Client: This site on a PemK/MazF family toxin from Synechococcales mixes greasy side chains with charged ones, many of them basic. How can a minibinder cover the former without stranding the latter?

The target: MKAFPPFALVRVPFPFTERQAIKRRPALVLSKPAFQEQSGHLLLAMVTSARSSQWPTDWQIKDLQAAGLPQPCVVRFKVFSLDQSLLIGSLGALSEADRRGVQSRLLEVVALNDPADPKH

The starting binder, 67 residues: MSFFDDENDPLYEEMSKKEFYELILRYMKKHGSYSLSALKQFAKDLSQYSDNPDEVFELAIEILKAQ

The predicted pose of the binder on its target:
């Protein structure tokens, strides 16, 4: 399977709690191709309906057409890794404006500190 | 905030049994194993943000039996 570029929108399987029901949902690729090739995994953020309850760090996607999304959605930093063989397909990619917005919100979530400093 | 989104939201589309079967096979082929333990790992990987991977494992078993 080929690597997916960062900020691509992909479909992933999601086991909602109902028996006999696995659904496809959108997710956002956060990882670089080198990580994907080396680990066999993607790092992903959830993409969910904007009408669901909100997290303070949600990013409202502005360009739904570029993202390949049929309705208002947010990027939610409910981050997970997934074996790349479990990806179902591609939907699109974030516009430049949405990518920068997501990157800004990600810096609020991830502790990107100098490794030589004390943890904190 | 709910750990799970509203599963009835039209954003989420049901996977057919055929699609799920093909997903299981693709996973097992990539990992070079068709054993029961590989299927358990598939269910864990698919359910890593869920409290009950056993339900996914049982569904996978049912899908494989139906084929």
């Amino acid at each position: 399977m080929k690597a997916f570029p960062p900020f691509a929108l992909v479909r992933v399987p999601f086991p909602f709690t109902e028996r006999q029901a696995i659904k496809r949902r959108p997710a956002l690729v956060l990882s670089k191709p080198a990580f994907q090739e080396q680990s066999g995994h993607l790092l992903l953020a959830m993409v969910t309906s904007a009408r669901s309850s909100q997290w303070p760090t949600d990013w409202q996607i502005k360009d739904l057409q570029a993202a390949g999304l049929p309705q208002p959605c947010v990027v939610r930093f409910k981050v997970f890794s997934l074996d790349q063989s479990l990806l179902i397909g591609s939907l699109g990619a974030l516009s430049e404006a949405d990518r920068r917005g997501v990157q800004s919100r990600l810096l609020e979530v991830v502790a990107l500190n100098d490794p030589a400093d004390p943890k904190h | 905030m709910s750990f799970f989104d509203d599963e009835n939201d039209p954003l989420y589309e049901e996977m057919s049994k055929k699609e799920f079967y093909e997903l299981i096979l693709r996973y097992m082929k990539k990992h070079g194993s068709y054993s029961l333990s590989a299927l358990k790992q598939f269910a864990k990987d698919l359910s890593q943000y869920s409290d009950n991977p056993d339900e996914v494992f049982e569904l996978a078993i049912e899908i494989l039996k139906a084929q």

Consultant: It approaches with a long acidic loop and a small helical bundle. Every structure and outcome here is computed, with no experimental check.

Client: The first trial is Asp5→Met/Pro10→Glu/Asp45→Glu. Asp5 bonds to the target's Arg25, Arg76 and Thr48, Pro10 grazes its Arg51 and Gln71, and Asp45 sits near its like-charged Asp83. Does this favour binding or disfavour it?

Consultant: Neither, by prediction, so the start remains the current lead. The pose shifts: Met5 rests on the target's Gln71, Glu10 hydrogen-bonds to Thr48, and Glu45 reaches Leu82, Leu86 and the Asp83 backbone. These gains may offset the lost salt bridges.

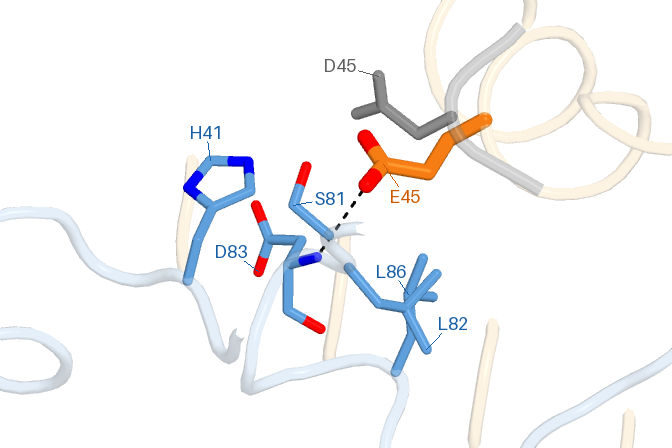
Asp45→Glu near the target's Leu82, Asp83 and Leu86, with the old side chain gray, the new one orange and target residues blue. Here and below, any dashes link polar atoms that lie close in one sampled model; the text counts only contacts that most of the models share.

Client: Take Phe4→Tyr/Glu7→Lys/Leu46→Tyr. Phe4 brushes the target's Lys78, Glu7 meets its Phe16 and Lys23 near Glu18, and Leu46 lies on its Pro13. Does this weaken or strengthen the association?

Consultant: Weakens it, in the model. Tyr46 adds the target's Pro15, but Tyr4 finds no stable partner and Lys7 leaves Phe16. Loosening the loop may cost more than removing the repulsion from Glu18 gains.

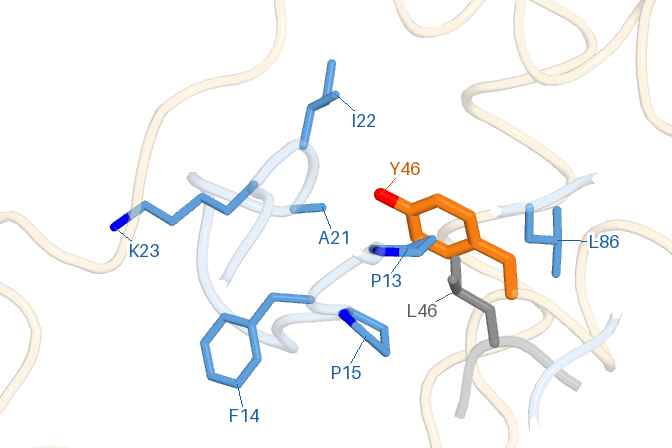
Leu46→Tyr beside the target's Pro13 and Pro15.

Client: In Phe3→Tyr/Glu13→Gln/Leu23→Trp, Phe3 starts against the target's Lys78, Glu13 pairs with its Arg24, and Leu23 covers its Pro13 and Leu86. Does that help or hurt?

Consultant: It is predicted to hurt badly. Tyr3 bonds to the target's Lys78 and Val79, and Trp23 spreads onto Ile22 and Ile88, but Gln13 keeps only the backbone pairing with Arg24. The missing salt bridge or tryptophan's bulk could be responsible.

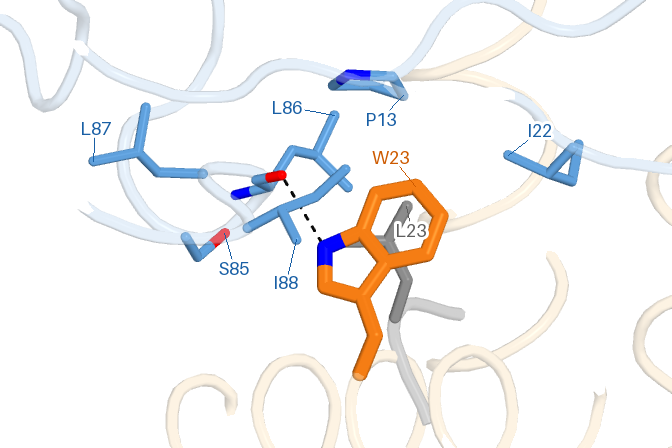
Leu23→Trp among the target's Pro13, Ile22, Leu86 and Ile88.

Client: Glu13→Lys/Phe20→Trp changes that partner of the target's Arg24, plus a ring resting on its Ile22. Is it worth synthesizing for tighter binding?

Consultant: No, it is expected to bind worse. Trp20 still meets the target's Ile22, and Lys13 keeps the backbone pairing, but a positive charge now lies against Arg24. That is the likelier culprit, though it isn't isolated.

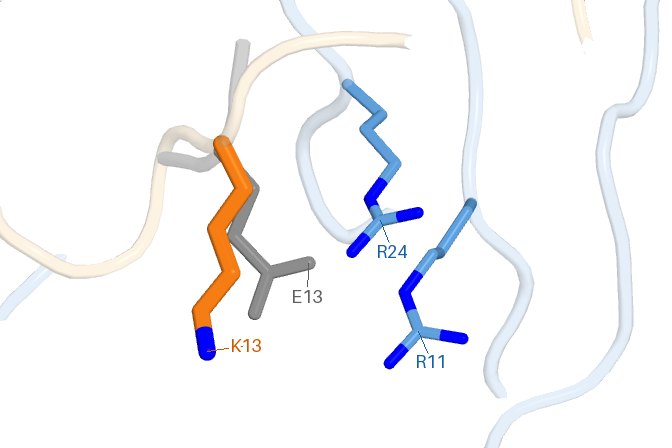
Glu13→Lys near the target's Arg11 and Arg24.

Client: Tyr12 touches the target's Lys23, Arg25, Pro26 and Thr48, while Arg26 bonds to its backbone at Ser85 and Leu87. What does Tyr12→Ala/Arg26→Lys do to binding?

Consultant: It strengthens predicted binding, and this becomes the current lead. Ala12 meets the target's Phe14, while Lys26 keeps the Leu87 bond and lies against Met1 and Ser85. The binder's Asp9 gains a bond to the target's Thr48. Removing the ring may let the loop settle, but either substitution could be responsible.

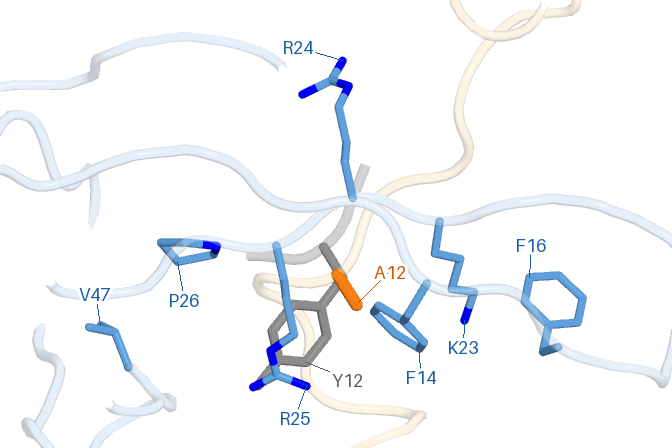
Tyr12→Ala near the target's Phe14, Lys23, Arg25 and Pro26.

Client: Leu11 nestles among the target's Pro26, Val47, Thr48, Ser49, Pro70, Gln71 and Cys73. Does Leu11→Gly favour binding or disfavour it?

Consultant: The prediction disfavours it. Gly11 only skims the target, and neighbouring Asp9 loses bonds to the target's Thr48 and Ser49. Leucine probably anchors the loop by filling this pocket.

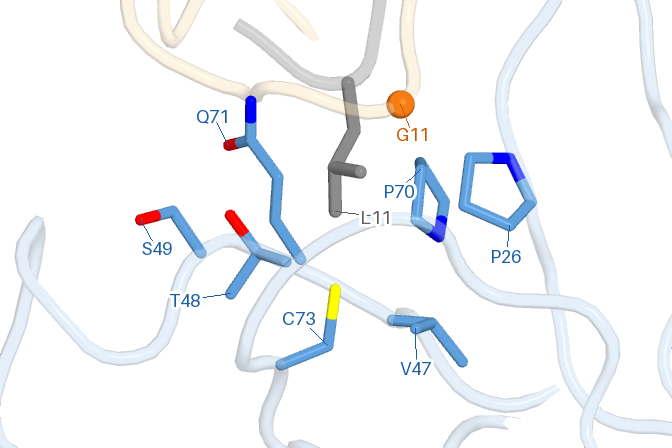
Leu11→Gly amid the target's Pro26, Val47, Pro70 and Cys73.

Client: In the current lead, Asp5 has no lasting contact. Does Asp5→Glu weaken or strengthen the association?

Consultant: It does neither in the model, so Asp5 stays. The longer glutamate reaches the target's Met46 and forms a salt bridge with Arg76, perhaps too exposed to add much.

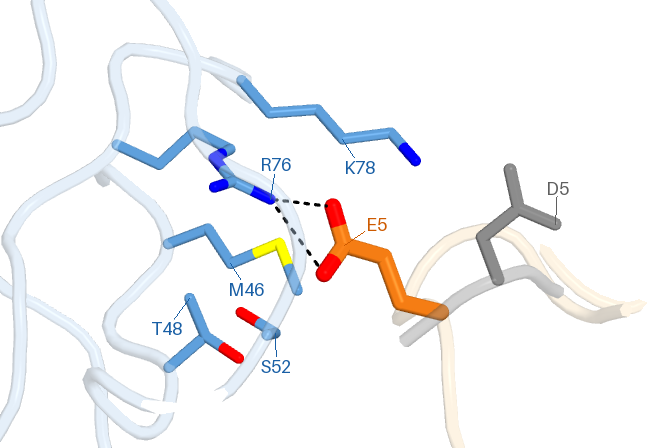
Asp5→Glu near the target's Met46 and Arg76.

Client: The binder's Met1 also lacks a regular partner. Does Met1→Gln help or hurt?

Consultant: Neither, as computed, and it isn't kept. Gln1 bonds to the target's Pro15 backbone and touches Phe16, but pinning a mobile chain end may cost what it earns.

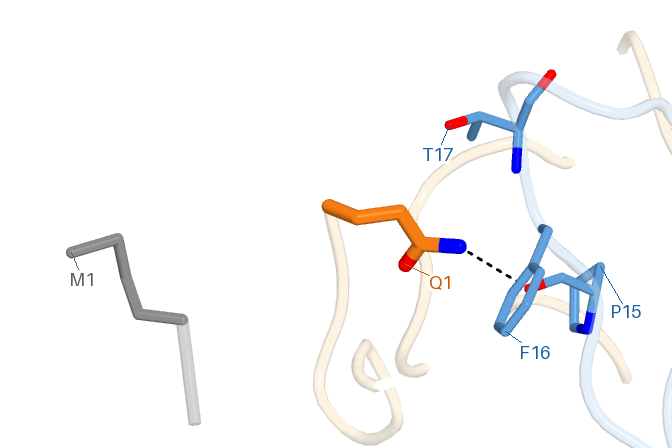
Met1→Gln near the target's Pro15 and Phe16, with the old binder laid onto the new pose.

Client: Phe20 lies on the target's Ile22, and Tyr27 on its Leu86. Is Phe20→Met/Tyr27→Lys worth making?

Consultant: No, predicted binding is far worse. No reliable pose emerges, so new contacts can't be read. Losing both rings may undermine the hydrophobic face or the bundle itself.

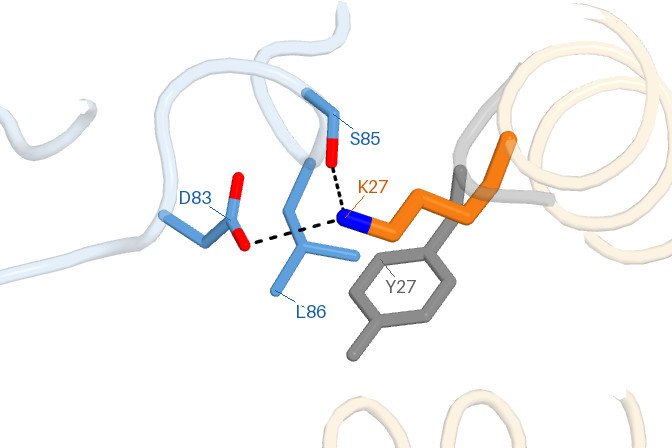
Tyr27→Lys near the target's Asp83, Ser85 and Leu86.

Client: What does Phe20→Tyr alone do, at that contact with the target's Ile22?

Consultant: Nothing notable; modelled binding holds steady, and Phe20 stays. Tyrosine covers the same residue, so the ring appears to do the work, with nothing gained from the hydroxyl.

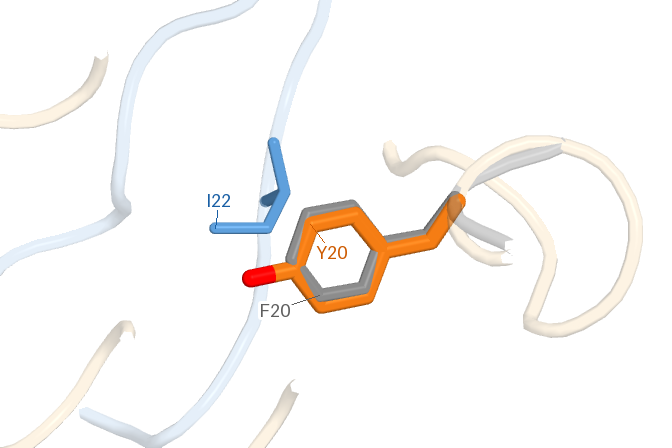
Phe20→Tyr beside the target's Ile22.

Client: Met15 touches the target's Pro13, Ile22, Lys23, Arg24 and Ile88, and pairs backbones with Ile22. Does Met15→Pro favour binding or disfavour it?

Consultant: It strongly disfavours predicted binding. Pro15 touches only the target's Ile22 and Lys23, and the pairing disappears. Proline has no amide hydrogen to donate and lacks methionine's reach, and both probably matter.

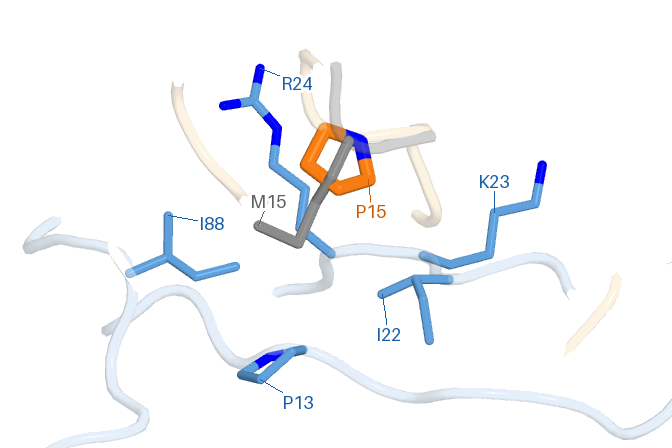
Met15→Pro near the target's Pro13, Ile22, Lys23 and Ile88.

Client: Consider His31→Ala/Gln48→Asn/Tyr49→Val. His31 bonds to the target's Asp83, Gln48 and Tyr49 bond to its Ser81 backbone, and Tyr49 also covers its Phe80. Weaker or stronger association?

Consultant: Weaker, the model suggests. Asn48 keeps its bond and Val49 touches the target's Phe14 and Phe80, but neither Ala31 nor Val49 replaces the hydrogen bond it removes. Those polar losses plausibly explain the decline.

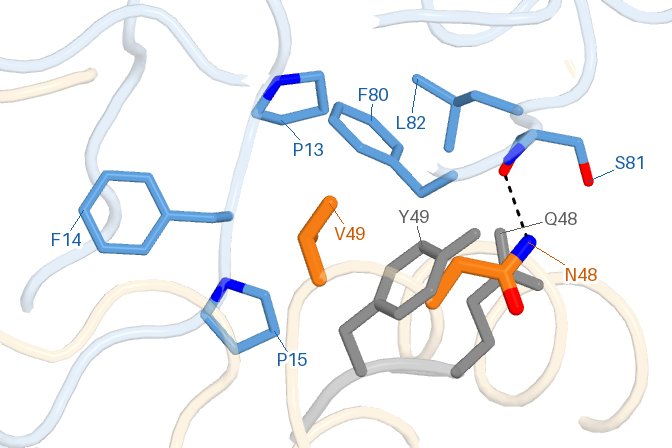
Tyr49→Val and Gln48→Asn near the target's Phe14, Phe80 and Ser81.

Client: Glu7→Pro/Leu11→Ala/Tyr49→His alters Glu7 on the target's Phe16 and Lys23, Leu11 in its pocket, and Tyr49 on its Phe80 and Ser81. Help or hurt?

Consultant: It hurts, by prediction. Pro7 preserves its contacts, but Ala11 retains only the target's Pro26, and His49 hardly reaches Phe80 or Ser81. An underfilled pocket fits the glycine result, though His49 may contribute.

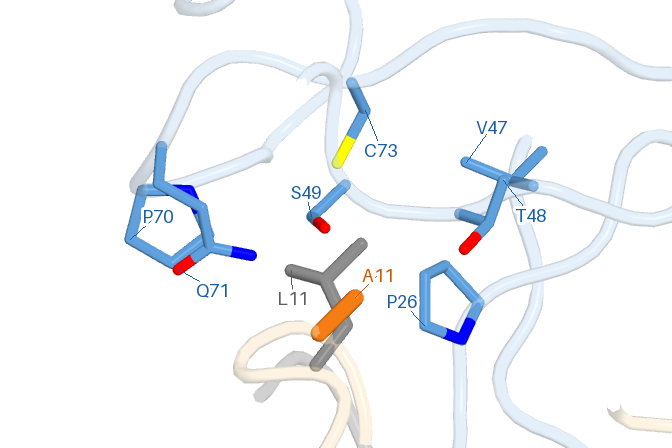
Leu11→Ala amid the target's Pro26, Val47, Pro70 and Cys73.

Client: Lys30 now just leans on the target's Ser85. Is Lys30→Tyr worth synthesizing?

Consultant: Likely yes: predicted binding improves, making this the current lead. Tyr30 lies against the target's Gln84 and Ser85 and hydrogen-bonds to Gln84. A rigid ring with a polar tip seems to suit this polar helix better than a flexible lysine.

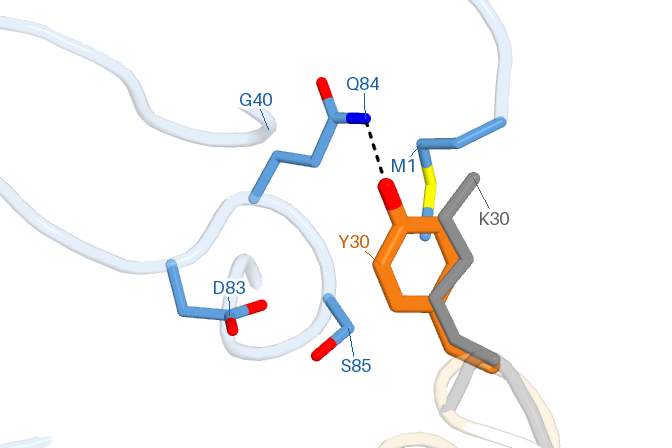
Lys30→Tyr beside the target's Gln84 and Ser85.

Client: Leu25 and Ala38 make no sustained target contact, and Ser47 grazes the target's Pro15. What does Leu25→Met/Ala38→Gly/Ser47→Ala do?

Consultant: It strengthens computed binding, and all three enter the current lead. Their own contacts are unchanged and don't explain it. Farther off, the binder's Phe4 gains a backbone bond to the target's Arg25, and Glu7 gains contacts with its Phe14 and Thr17, so the effect may be indirect.

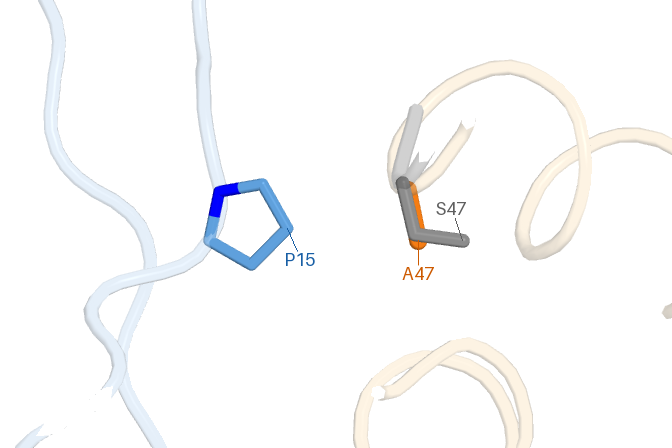
Ser47→Ala near the target's Pro15.

Client: Leu23 and Phe42 both rest on the target's Leu86, and Leu23 also on its Pro13. Does Leu23→Met/Phe42→Leu favour binding or disfavour it?

Consultant: Disfavours it, in the model. Met23 keeps both partners, but Leu42 scarcely reaches the target's Leu86. Although the binder's Leu46 now touches that residue, the smaller side chain at 42 may leave it less well covered.

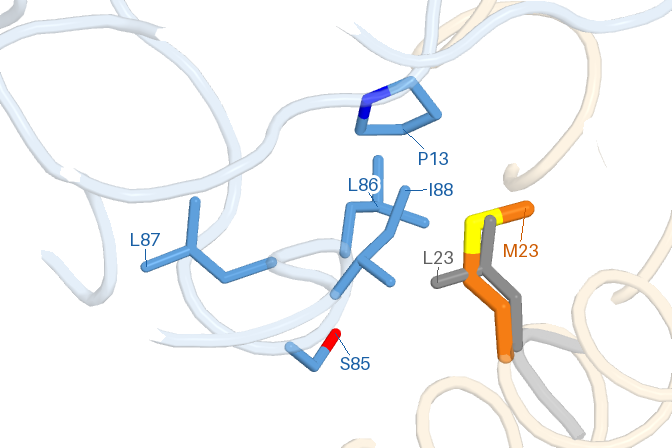
Leu23→Met beside the target's Pro13 and Leu86.

Client: Take Lys26→Arg/Tyr30→His/Asn52→Leu. Lys26 and Tyr30 flank the target's Met1 and Ser85, bonding to its Ser85/Leu87 backbone and Gln84 respectively, and Asn52 touches its Pro15. Does this weaken or strengthen the association?

Consultant: It is predicted to weaken it greatly. Arg26 keeps the backbone bonds, but His30 loses the bond to the target's Gln84, both leave Met1, and Leu52 only brushes Pro15. This fits tyrosine's value at 30 without isolating it.

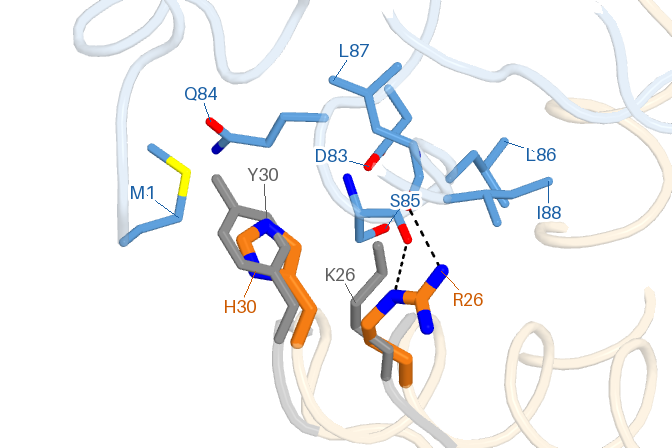
Tyr30→His and Lys26→Arg near the target's Met1, Gln84, Ser85 and Leu87.

Client: Phe3 now lies against the target's Met46, Lys78 and Phe80, and Leu46 against its Pro13 and Ile22. Does Phe3→Trp/Leu46→Asn help or hurt?

Consultant: It hurts modelled binding severely. Trp3 keeps only the target's Lys78, and Asn46 only Pro13. The larger ring may fit poorly, while asparagine brings a polar amide onto a greasy patch.

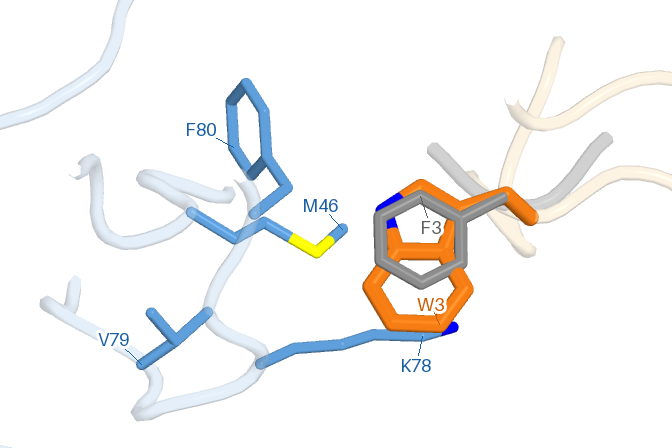
Phe3→Trp near the target's Met46, Lys78 and Phe80.

Client: Phe42 covers the target's Leu86, and Glu58 skims its Gln20. Is Phe42→Arg/Glu58→Asp worth making?

Consultant: No, it is expected to bind much worse. Neither new residue holds a target contact. Trading a hydrophobic ring for a charge is the likelier cause, consistent with the decline when leucine occupied position 42.

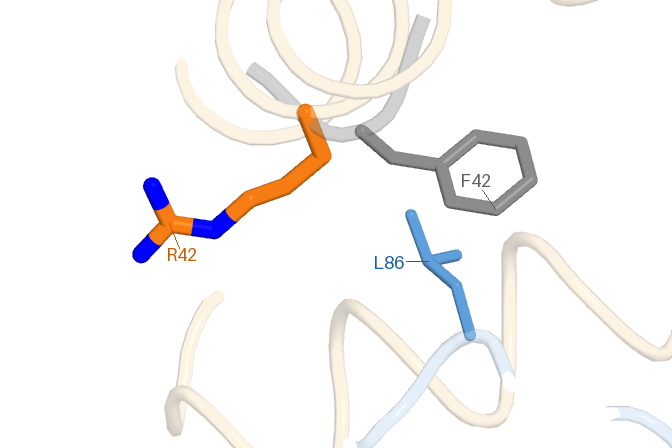
Phe42→Arg near the target's Leu86.

Client: Which design comes out best overall?

Consultant: The one carrying Tyr12→Ala/Leu25→Met/Arg26→Lys/Lys30→Tyr/Ala38→Gly/Ser47→Ala. It is predicted to bind far better than the start, with a confidently modelled interface.

Its sequence: MSFFDDENDPLAEEMSKKEFYELIMKYMKYHGSYSLSGLKQFAKDLAQYSDNPDEVFELAIEILKAQ

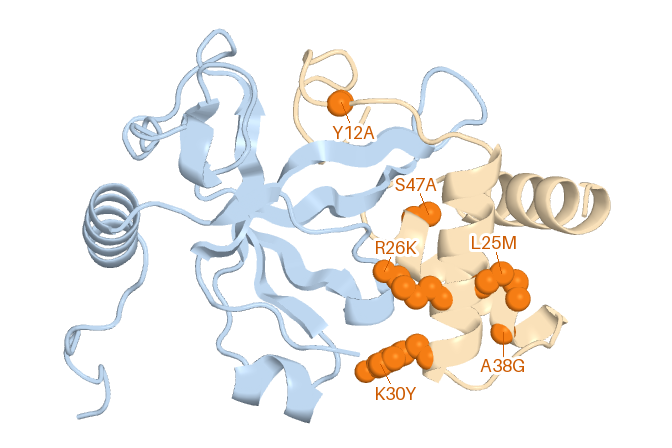
The final complex, with the target pale blue, the binder pale orange and side chains that differ from the start as orange spheres.

Client: So what does this target want from a binder?

Consultant: Along the binder's loop, the predictions favor leucine at 11 in the target's Pro26/Pro70/Cys73 pocket, and a long hydrophobic residue at 15 whose backbone can pair with its Ile22. Single substitutions support both. Combined changes suggest keeping Glu13 opposite the target's Arg24 and Phe3 against its Met46 and Phe80, with a small residue at 12.

On the bundle, they favor tyrosine at 30 for the target's Gln84 and Ser85, and phenylalanine or tyrosine at 20 for its Ile22. With less certainty, they favor Leu23, Tyr27, Phe42 and Leu46 over the target's Pro13/Leu86 patch, and hydrogen bonds from Lys26, His31 and Tyr49 around it.

They argue against shrinking position 11, proline at 15, a positive charge facing the target's Arg24, and polar residues on that hydrophobic patch. Extra contacts alone, as at binder positions 1 and 5, need not improve predicted binding.